Researcher: The target is an alpha-macroglobulin receptor-binding domain-containing protein from the gambiae species complex: MNIRHRFELDLQKQNTNSNNELRLNVCANYVPSLIDSRSNVALVEVTLPSGYVVDHNPISEQTTENPIQNIRILYGGTSVILYYNSMGSERNCFTVSAYKRFKVALKSPAYVVVYDYYETIRSAIEVYEVDKQYVCEICEEEDCPAECKK

The starting nanobody, numbered sequentially along the chain, is: DVQLVESGGGLVQPGGSLRLSCAASGRTSDIFEMGWFRQAPGKAREFVVAILWDADGNDAVSLEGRFTISRDNAKNTVYLQINSLRPEDTAVYYCASAVEISFLRPFTVEGFDYWGQGTLVTVSS

The predicted pose of the binder on its target:
């Protein structure tokens, strides 16, 4: 275990009714030490895969003992920042809801990071992807690679 | 857009203190973070201090303890208190605001969206 990260972070994609829907369960917590039991202000940054944007009410809080203090929607809904006054060893969980609004040819992985704003070396990051997409299913006409000829 | 106007710069003696102000106007409800940078002659602009705009409490990130930032959200203003001034603190001090934040570019010039024109601080005997 790399103790200088000082957070745990777990991601679980939830089953959805559509391949265009993303529901991501995020749980984070601080790893206490002999020096401290809680972080300073903790931020959770959730980025989305290319083509996805968040819903109008994108965050469903799953735990209430340490509530989310603020939620900021960034970049037109392609990233969300959640703010906590602090985190301790309790699990801080929420679900992010998003939909694919655009077809894009470029795949990019998305990530979630939890970090201490005051001491950013204290962090944990997880990369995640949505279900595999064939380039031919998302490209448009002249932008399709040659192997996608129809 | 956000407009930022710095004030409070001037000539001070070593060991003294100075308080800079930065008034924000325009779309101030979009501000996530406010910060101060400085640029000495011939050097790159460097981070000094930042604070979260909407967070409860007084959480701040600082280059060193001589620099203190505070905010007055009712006046849309942040303050930089510089204590124990040294000749190497001579620089143009810039206020900056960010409407977004990313873990990949914390406390960098590229991470801030709006900038003031700067206020000169000169530390000399």
């Amino acid at each position: 275990m790399n103790i200088r990260h000082r957070f745990e972070l777990d991601l679980q994609k939830q089953n959805t009714n559509s391949n265009n829907e993303l529901r991501l369960n995020v749980c984070a917590n601080y790893v206490p030490s002999l020096i401290d039991s809680r972080s300073n202000v903790a931020l959770v940054e959730v980025t989305l895969p290319s083509g996805y944007v968040v819903d109008h009410n994108p965050i469903s809080e799953q735990t209430t003992e340490n509530p989310i203090q603020n939620i900021r929607i960034l970049y037109g809904g392609t990233s969300v920042i959640l703010y906590y006054n602090s985190m301790g060893s309790e699990r801080n969980c929420f679900t992010v809801s998003a939909y694919k609004r655009f077809k894009v040819a470029l795949k990019s992985p998305a990530y979630v990071v939890v970090y201490d704003y005051y001491e950013t070396i204290r962090s944990a990051i997880e990369v995640y992807e949505v279900d595999k997409q064939y380039v031919c299913e998302i490209c448009e006409e002249e932008d399709c690679p040659a192997e996608c000829k129809k | 857009d956000v407009q930022l106007v710095e004030s409070g710069g001037g000539l001070v003696q070593p060991g003294g203190s100075l308080r800079l102000s930065c008034a924000a106007s325009g779309r101030t409800s979009d501000i996530f973070e406010m910060g101060w940078f400085r640029q000495a002659p011939g050097k790159a602009r460097e981070f000094v201090v930042a604070i979260l705009w909407d967070a409860d409490g007084n959480d701040a990130v600082s280059l060193e303890g001589r620099f203190t930032i505070s905010r007055d959200n009712a006046k849309n203003t942040v303050y930089l208190q510089i204590n124990s001034l040294r000749p190497e603190d001579t620089a143009v001090y810039y206020c900056a605001s960010a409407v977004e934040i990313s873990f990949l570019r914390p406390f960098t010039v590229e991470g801030f969206d709006y900038w003031g024109q700067g206020t000169l601080v000169t530390v000399s005997s």

Modeller: All structures and outcomes here are computed predictions, and none has been confirmed by experiment.

Researcher: The first step makes S102P and F103G in the binder's CDR3. What happens?

Modeller: The pair is predicted to diminish binding, and no reliable pose emerges. Ser102 only grazed the target, but Phe103 packed against the target's Val113, Tyr115 and Ser123, with a backbone hydrogen bond to Glu45. Losing that ring may be costly, though proline could also distort the loop.

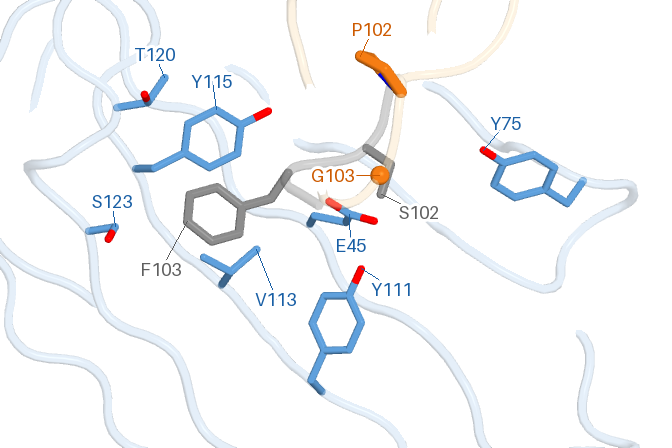
S102P and F103G laid onto the earlier pose, with old side chains gray, new ones orange and target residues, including Glu45, Val113 and Tyr115, blue. Throughout, dashed lines are the polar contacts of just the one model drawn; the text follows the consensus of the predictions, so the two can differ.

Researcher: What about D54F, in CDR2?

Modeller: It is predicted to be neutral, so the baseline stays. Asp54 formed a salt bridge with the target's Arg72, whereas phenylalanine packs against Asn70, Arg72 and Tyr83. The added packing seems to offset the lost charge pair.

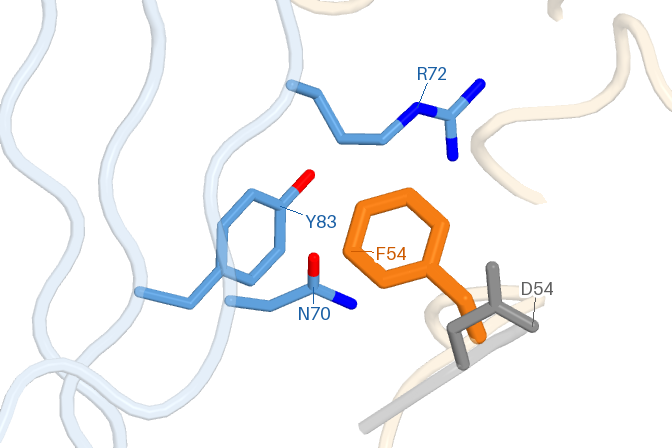
D54F beside the target's Asn70, Arg72 and Tyr83.

Researcher: And L52Y, in the same loop?

Modeller: The modelled interaction gets weaker. Leu52 rested against the target's Tyr117, and a larger, more rigid ring may not fit there. The variant has no dependable pose to check that against.

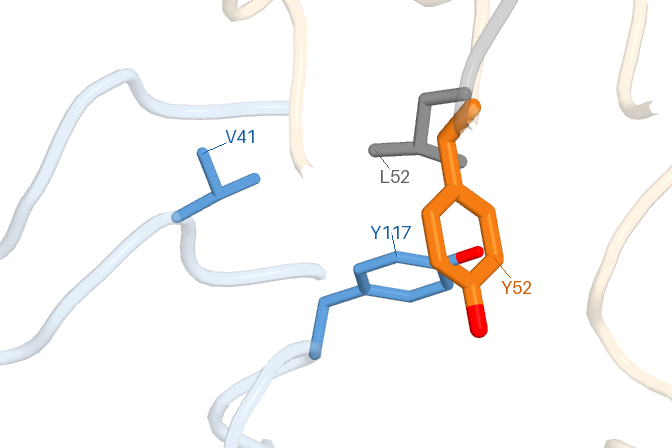
L52Y laid onto the earlier pose, near the target's Val41 and Tyr117.

Researcher: What does F107R do in CDR3?

Modeller: It is predicted to boost binding greatly and becomes the baseline. Like phenylalanine, arginine packs against the target's Tyr117, but it also hydrogen bonds to that residue's backbone. Elsewhere, the binder's Leu52 gains a backbone hydrogen bond to the target's Tyr118, and Ser102 bonds to Glu45 and Tyr111. The benefit may therefore come from better seating overall.

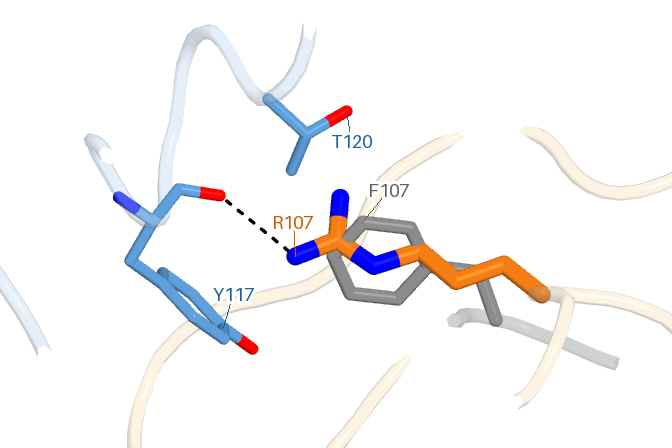
F107R beside the target's Tyr117 and Thr120.

Researcher: Suppose D54F now comes with R107G.

Modeller: That is predicted to be strongly deleterious, with no trustworthy pose. Asp54 had a salt bridge to the target's Arg72 and a hydrogen bond to Tyr83, while Arg107 held Tyr117. D54F was tolerated earlier, which casts suspicion on glycine, but the background has changed.

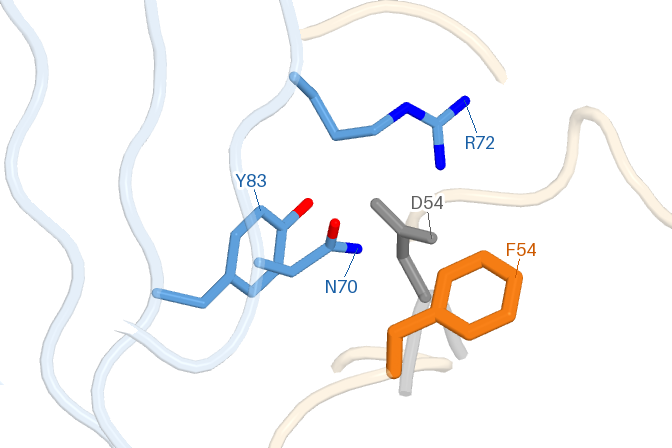
D54F laid onto the earlier pose, near the target's Asn70, Arg72 and Tyr83.

Researcher: And D54I with R107H?

Modeller: The modelled interaction is essentially unchanged, so neither is kept. Ile54 retains only packing on the target's Tyr83, and His107 just brushes Tyr117. New hydrogen bonds may compensate, from the binder's Ser29 backbone to the target's Arg72 and from Glu100 to the Tyr75 backbone.

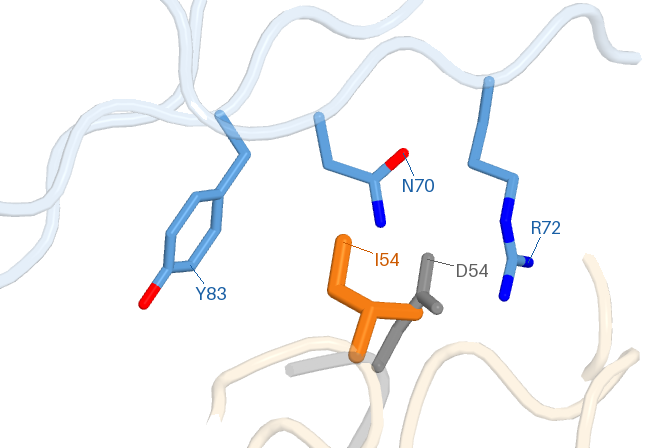
D54I beside the target's Asn70, Arg72 and Tyr83.

Researcher: How does L52G fare?

Modeller: Predicted binding falls sharply, and the binder finds no convincing pose. Leu52 packed against the target's Tyr83 and Tyr117 and made backbone hydrogen bonds to Tyr117 and Tyr118. Glycine removes the hydrophobic side chain and probably loosens the backbone too.

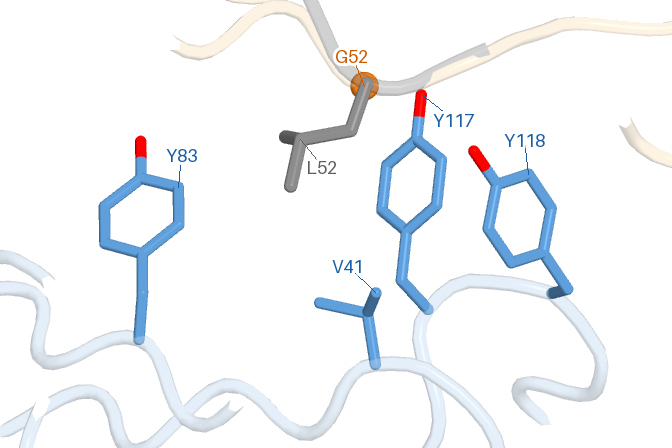
L52G laid onto the earlier pose, among the target's Val41, Tyr83, Tyr117 and Tyr118.

Researcher: What comes of P106L and T108S, in CDR3?

Modeller: They are predicted to be beneficial, and both join the baseline. Pro106 had no lasting contact, but leucine reaches the target's Tyr115 and Thr120. Position 108 stays off the target before and after. The binder's Glu100 and Arg105 gain hydrogen bonds to the target's Tyr75, while Ser102 loses its bond to Glu45. Leucine against an aromatic ring is a plausible explanation, though neither mutation appears alone.

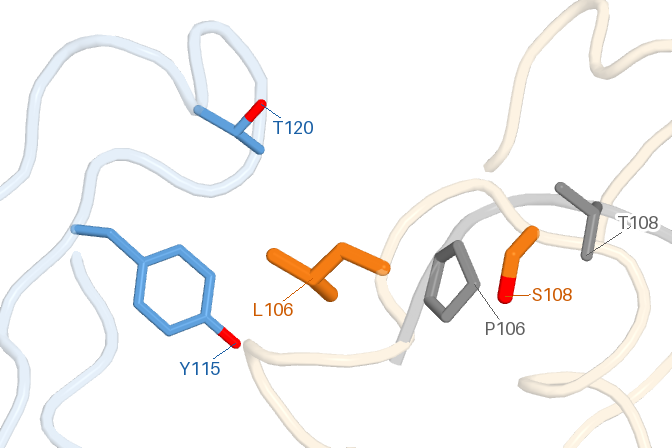
P106L and T108S with the target's Tyr115 and Thr120.

Researcher: Take I31R in CDR1 with A55D in CDR2.

Modeller: The modelled interaction gets much weaker, leaving no reliable pose. Ile31 lay at the edge of the target's Arg72, and Ala55 packed on Tyr83. Arginine might repel Arg72, or aspartate might be poorly solvated against the ring; this step cannot separate the two.

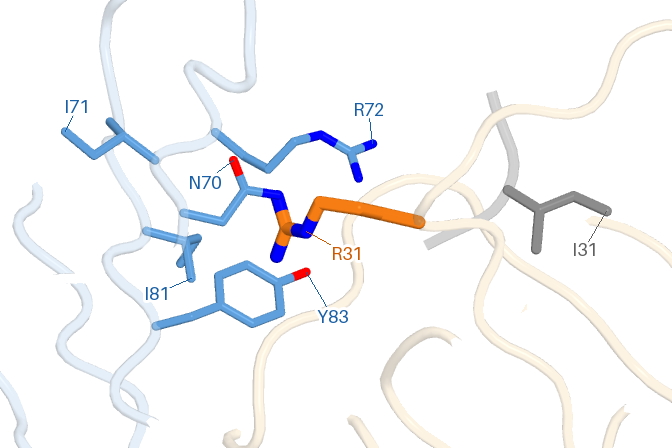
I31R laid onto the earlier pose, near the target's Asn70, Arg72 and Tyr83.

Researcher: What about S29F and E33Q, both in CDR1?

Modeller: They are predicted to diminish binding severely. Position 29 has no stable contact with either side chain. Glu33 packed against and hydrogen bonded to the target's Tyr117, and glutamine does neither. The pose shifts, and the binder's Leu52 loses the target's Val41, Tyr83 and Tyr118. The carboxylate may be an anchor, although Phe29 could share responsibility.

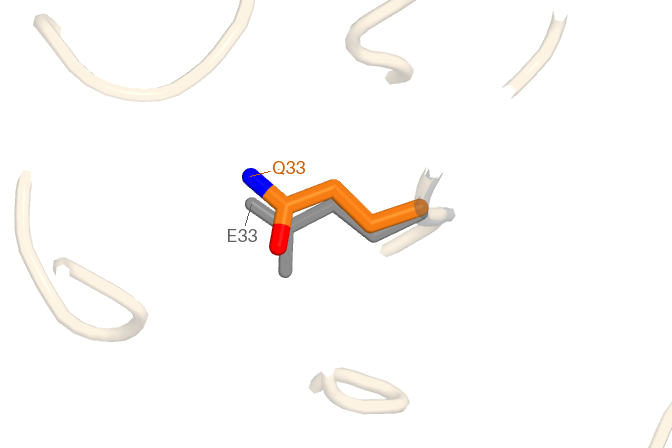
E33Q with the old binder laid onto the new pose, and no target residue close enough to draw.

Researcher: And S102K with R107L, in CDR3?

Modeller: This step is predicted to be highly deleterious, and no credible pose results. In this baseline Ser102 only skims the target's Glu45, Tyr75 and Tyr111, and Arg107 skims Tyr117, Tyr118 and Thr120. Such light contacts do not explain the size of the loss.

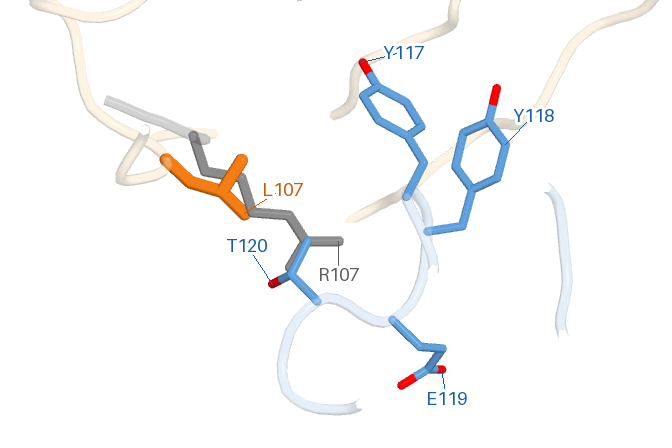
R107L laid onto the earlier pose, near the target's Tyr117, Tyr118 and Thr120.

Researcher: What follows from I51P and L52R, in CDR2?

Modeller: Modelled binding weakens greatly. Position 51 stays marginal, but Leu52 packed on the target's Val41, Tyr83 and Tyr117, whereas arginine packs only on Tyr118. The pose moves, and the binder's Phe32 loses the target's Ile81. A charge probably suits this hydrophobic patch poorly, and proline may disturb the backbone.

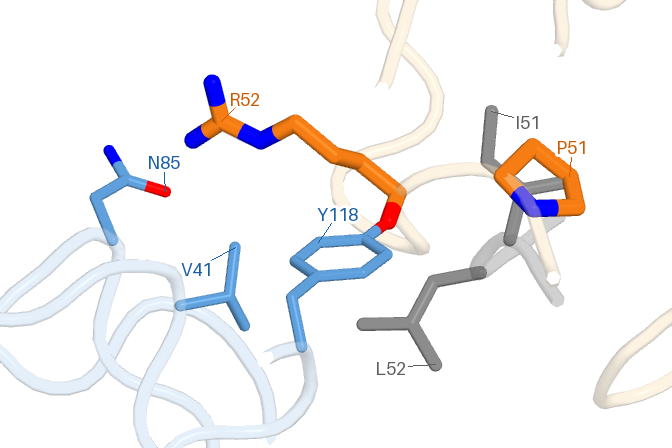
I51P and L52R with the old binder laid onto the new pose, near the target's Val41, Asn85 and Tyr118.

Researcher: How about F32L in CDR1 with I51F in CDR2?

Modeller: The modelled interaction gets stronger, making this the baseline. Phe32 packed on the target's Arg72, Ile81 and Tyr83, while leucine contacts Arg72 and Leu74. Phe51 packs against the target's Tyr118, which isoleucine hardly reached. That aromatic pairing may help outweigh some lost packing by the binder's Ile101 and Leu106, but the credit belongs to the pair.

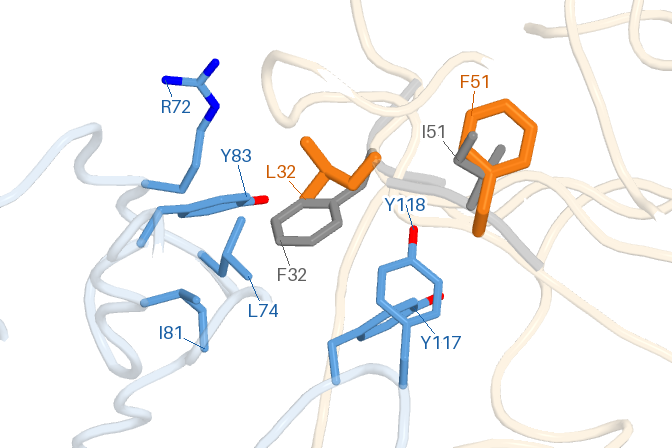
F32L and I51F with the target's Arg72, Leu74, Ile81 and Tyr118.

Researcher: Then what does L32M do?

Modeller: It is predicted to be neutral, so leucine stays. Methionine keeps the contacts with the target's Arg72 and Leu74 and adds Ile81 and Tyr83. Either flexible hydrophobic side chain seems to fit, and extra contacts need not mean better predicted binding.

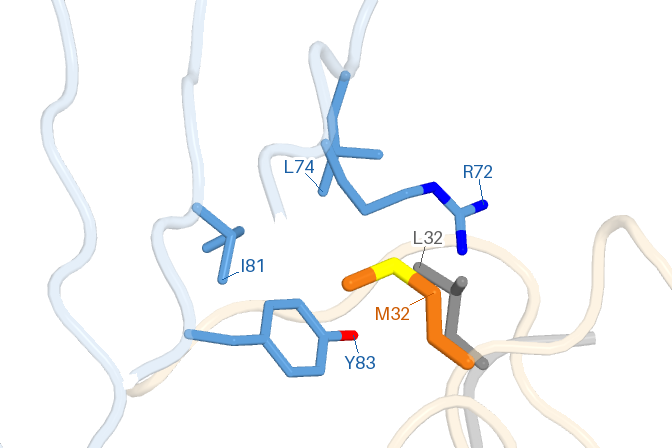
L32M among the target's Arg72, Leu74, Ile81 and Tyr83.

Researcher: And L52V in CDR2 with I101P in CDR3?

Modeller: Together they are predicted to diminish binding markedly. Valine keeps the target's Tyr83 and Tyr117 and the backbone bond to Tyr118, but lacks leucine's reach to Val41 and Leu43. Proline grazes less of the target than Ile101 did and may constrain CDR3. Either could contribute.

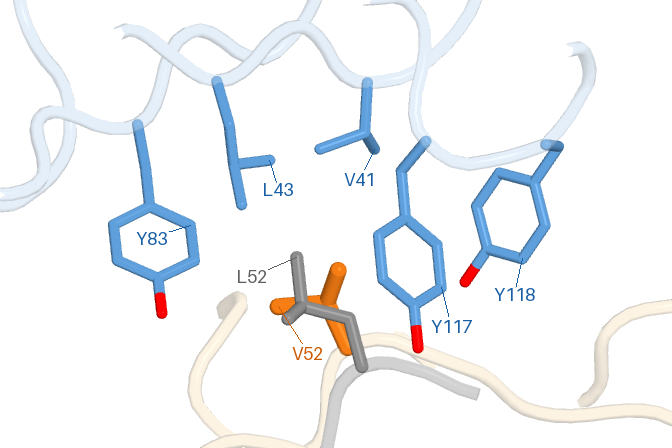
L52V among the target's Val41, Leu43, Tyr83, Tyr117 and Tyr118.

Researcher: What about E33D in CDR1 with F51I in CDR2?

Modeller: The modelled interaction becomes far weaker, with no dependable pose. Glu33 hydrogen bonded to the target's Tyr117, and aspartate may be too short to do so. The return to Ile51 also removes the ring that packed on Tyr118, so the cause remains uncertain.

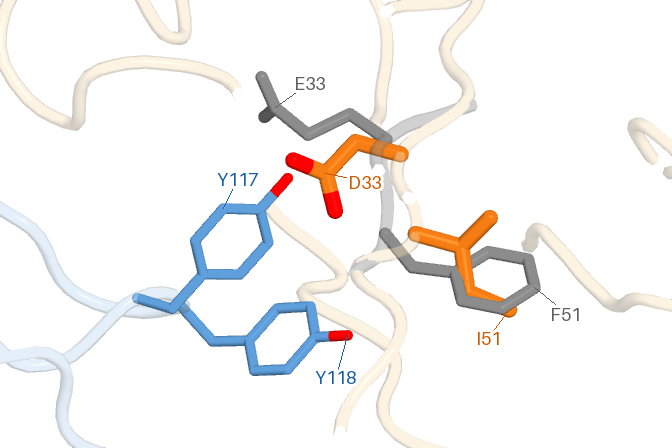
E33D and F51I laid onto the earlier pose, beside the target's Tyr117 and Tyr118.

Researcher: And L32F in CDR1 with S102R in CDR3?

Modeller: That is predicted to be very deleterious. Phe32 keeps the target's Arg72 but loses Leu74, and Arg102 trades serine's packing on Tyr75 for a salt bridge with Glu45. The binder's Leu52 and Glu100 lose their hydrogen bonds to the target's Tyr118 and Tyr75, and Leu104 leaves Tyr111. The salt bridge apparently cannot make up for these losses.

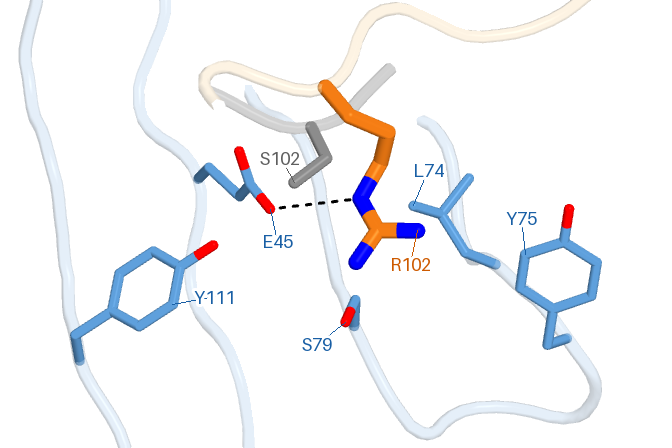
S102R among the target's Glu45, Leu74, Tyr75 and Tyr111.

Researcher: Which design is best overall?

Modeller: The one carrying F32L, I51F, P106L, F107R and T108S. It has a confidently modelled interface and is predicted to bind far better than the start: DVQLVESGGGLVQPGGSLRLSCAASGRTSDILEMGWFRQAPGKAREFVVAFLWDADGNDAVSLEGRFTISRDNAKNTVYLQINSLRPEDTAVYYCASAVEISFLRLRSVEGFDYWGQGTLVTVSS

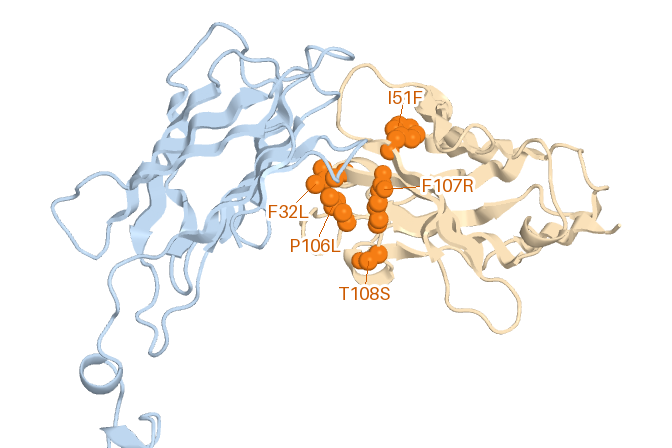
The final complex, with the target pale blue, the binder pale orange and side chains that differ from the start as orange spheres.

Researcher: What does this target want from a binder?

Modeller: The predictions favor hydrophobic packing on its tyrosine-rich surface, supported by hydrogen bonds. The binder's Leu52 is central, covering the target's Val41, Leu43, Tyr83 and Tyr117, and every replacement fares worse, alone or paired. Phe51 meets the target's Tyr118, Phe103 covers Val113 and Tyr115, and Leu106 adds to the packing on Tyr115. Binder position 32 takes leucine or methionine beside the target's Arg72 and Leu74.

Among the binder's polar residues, the predictions favor Glu33 at the target's Tyr117 and Arg107 near the same loop, while Glu100 bonds to the Tyr75 backbone. Asp54 pairs with the target's Arg72, but that position can tolerate a hydrophobic side chain.

Glycine or tyrosine at binder position 52 is disfavored. On the less certain evidence of paired mutations, it also seems best to avoid altering Glu33, removing the ring at 103, enlarging Ser102 to lysine or arginine, adding charges at 31, 52 or 55, and placing proline at 51, 101 or 102.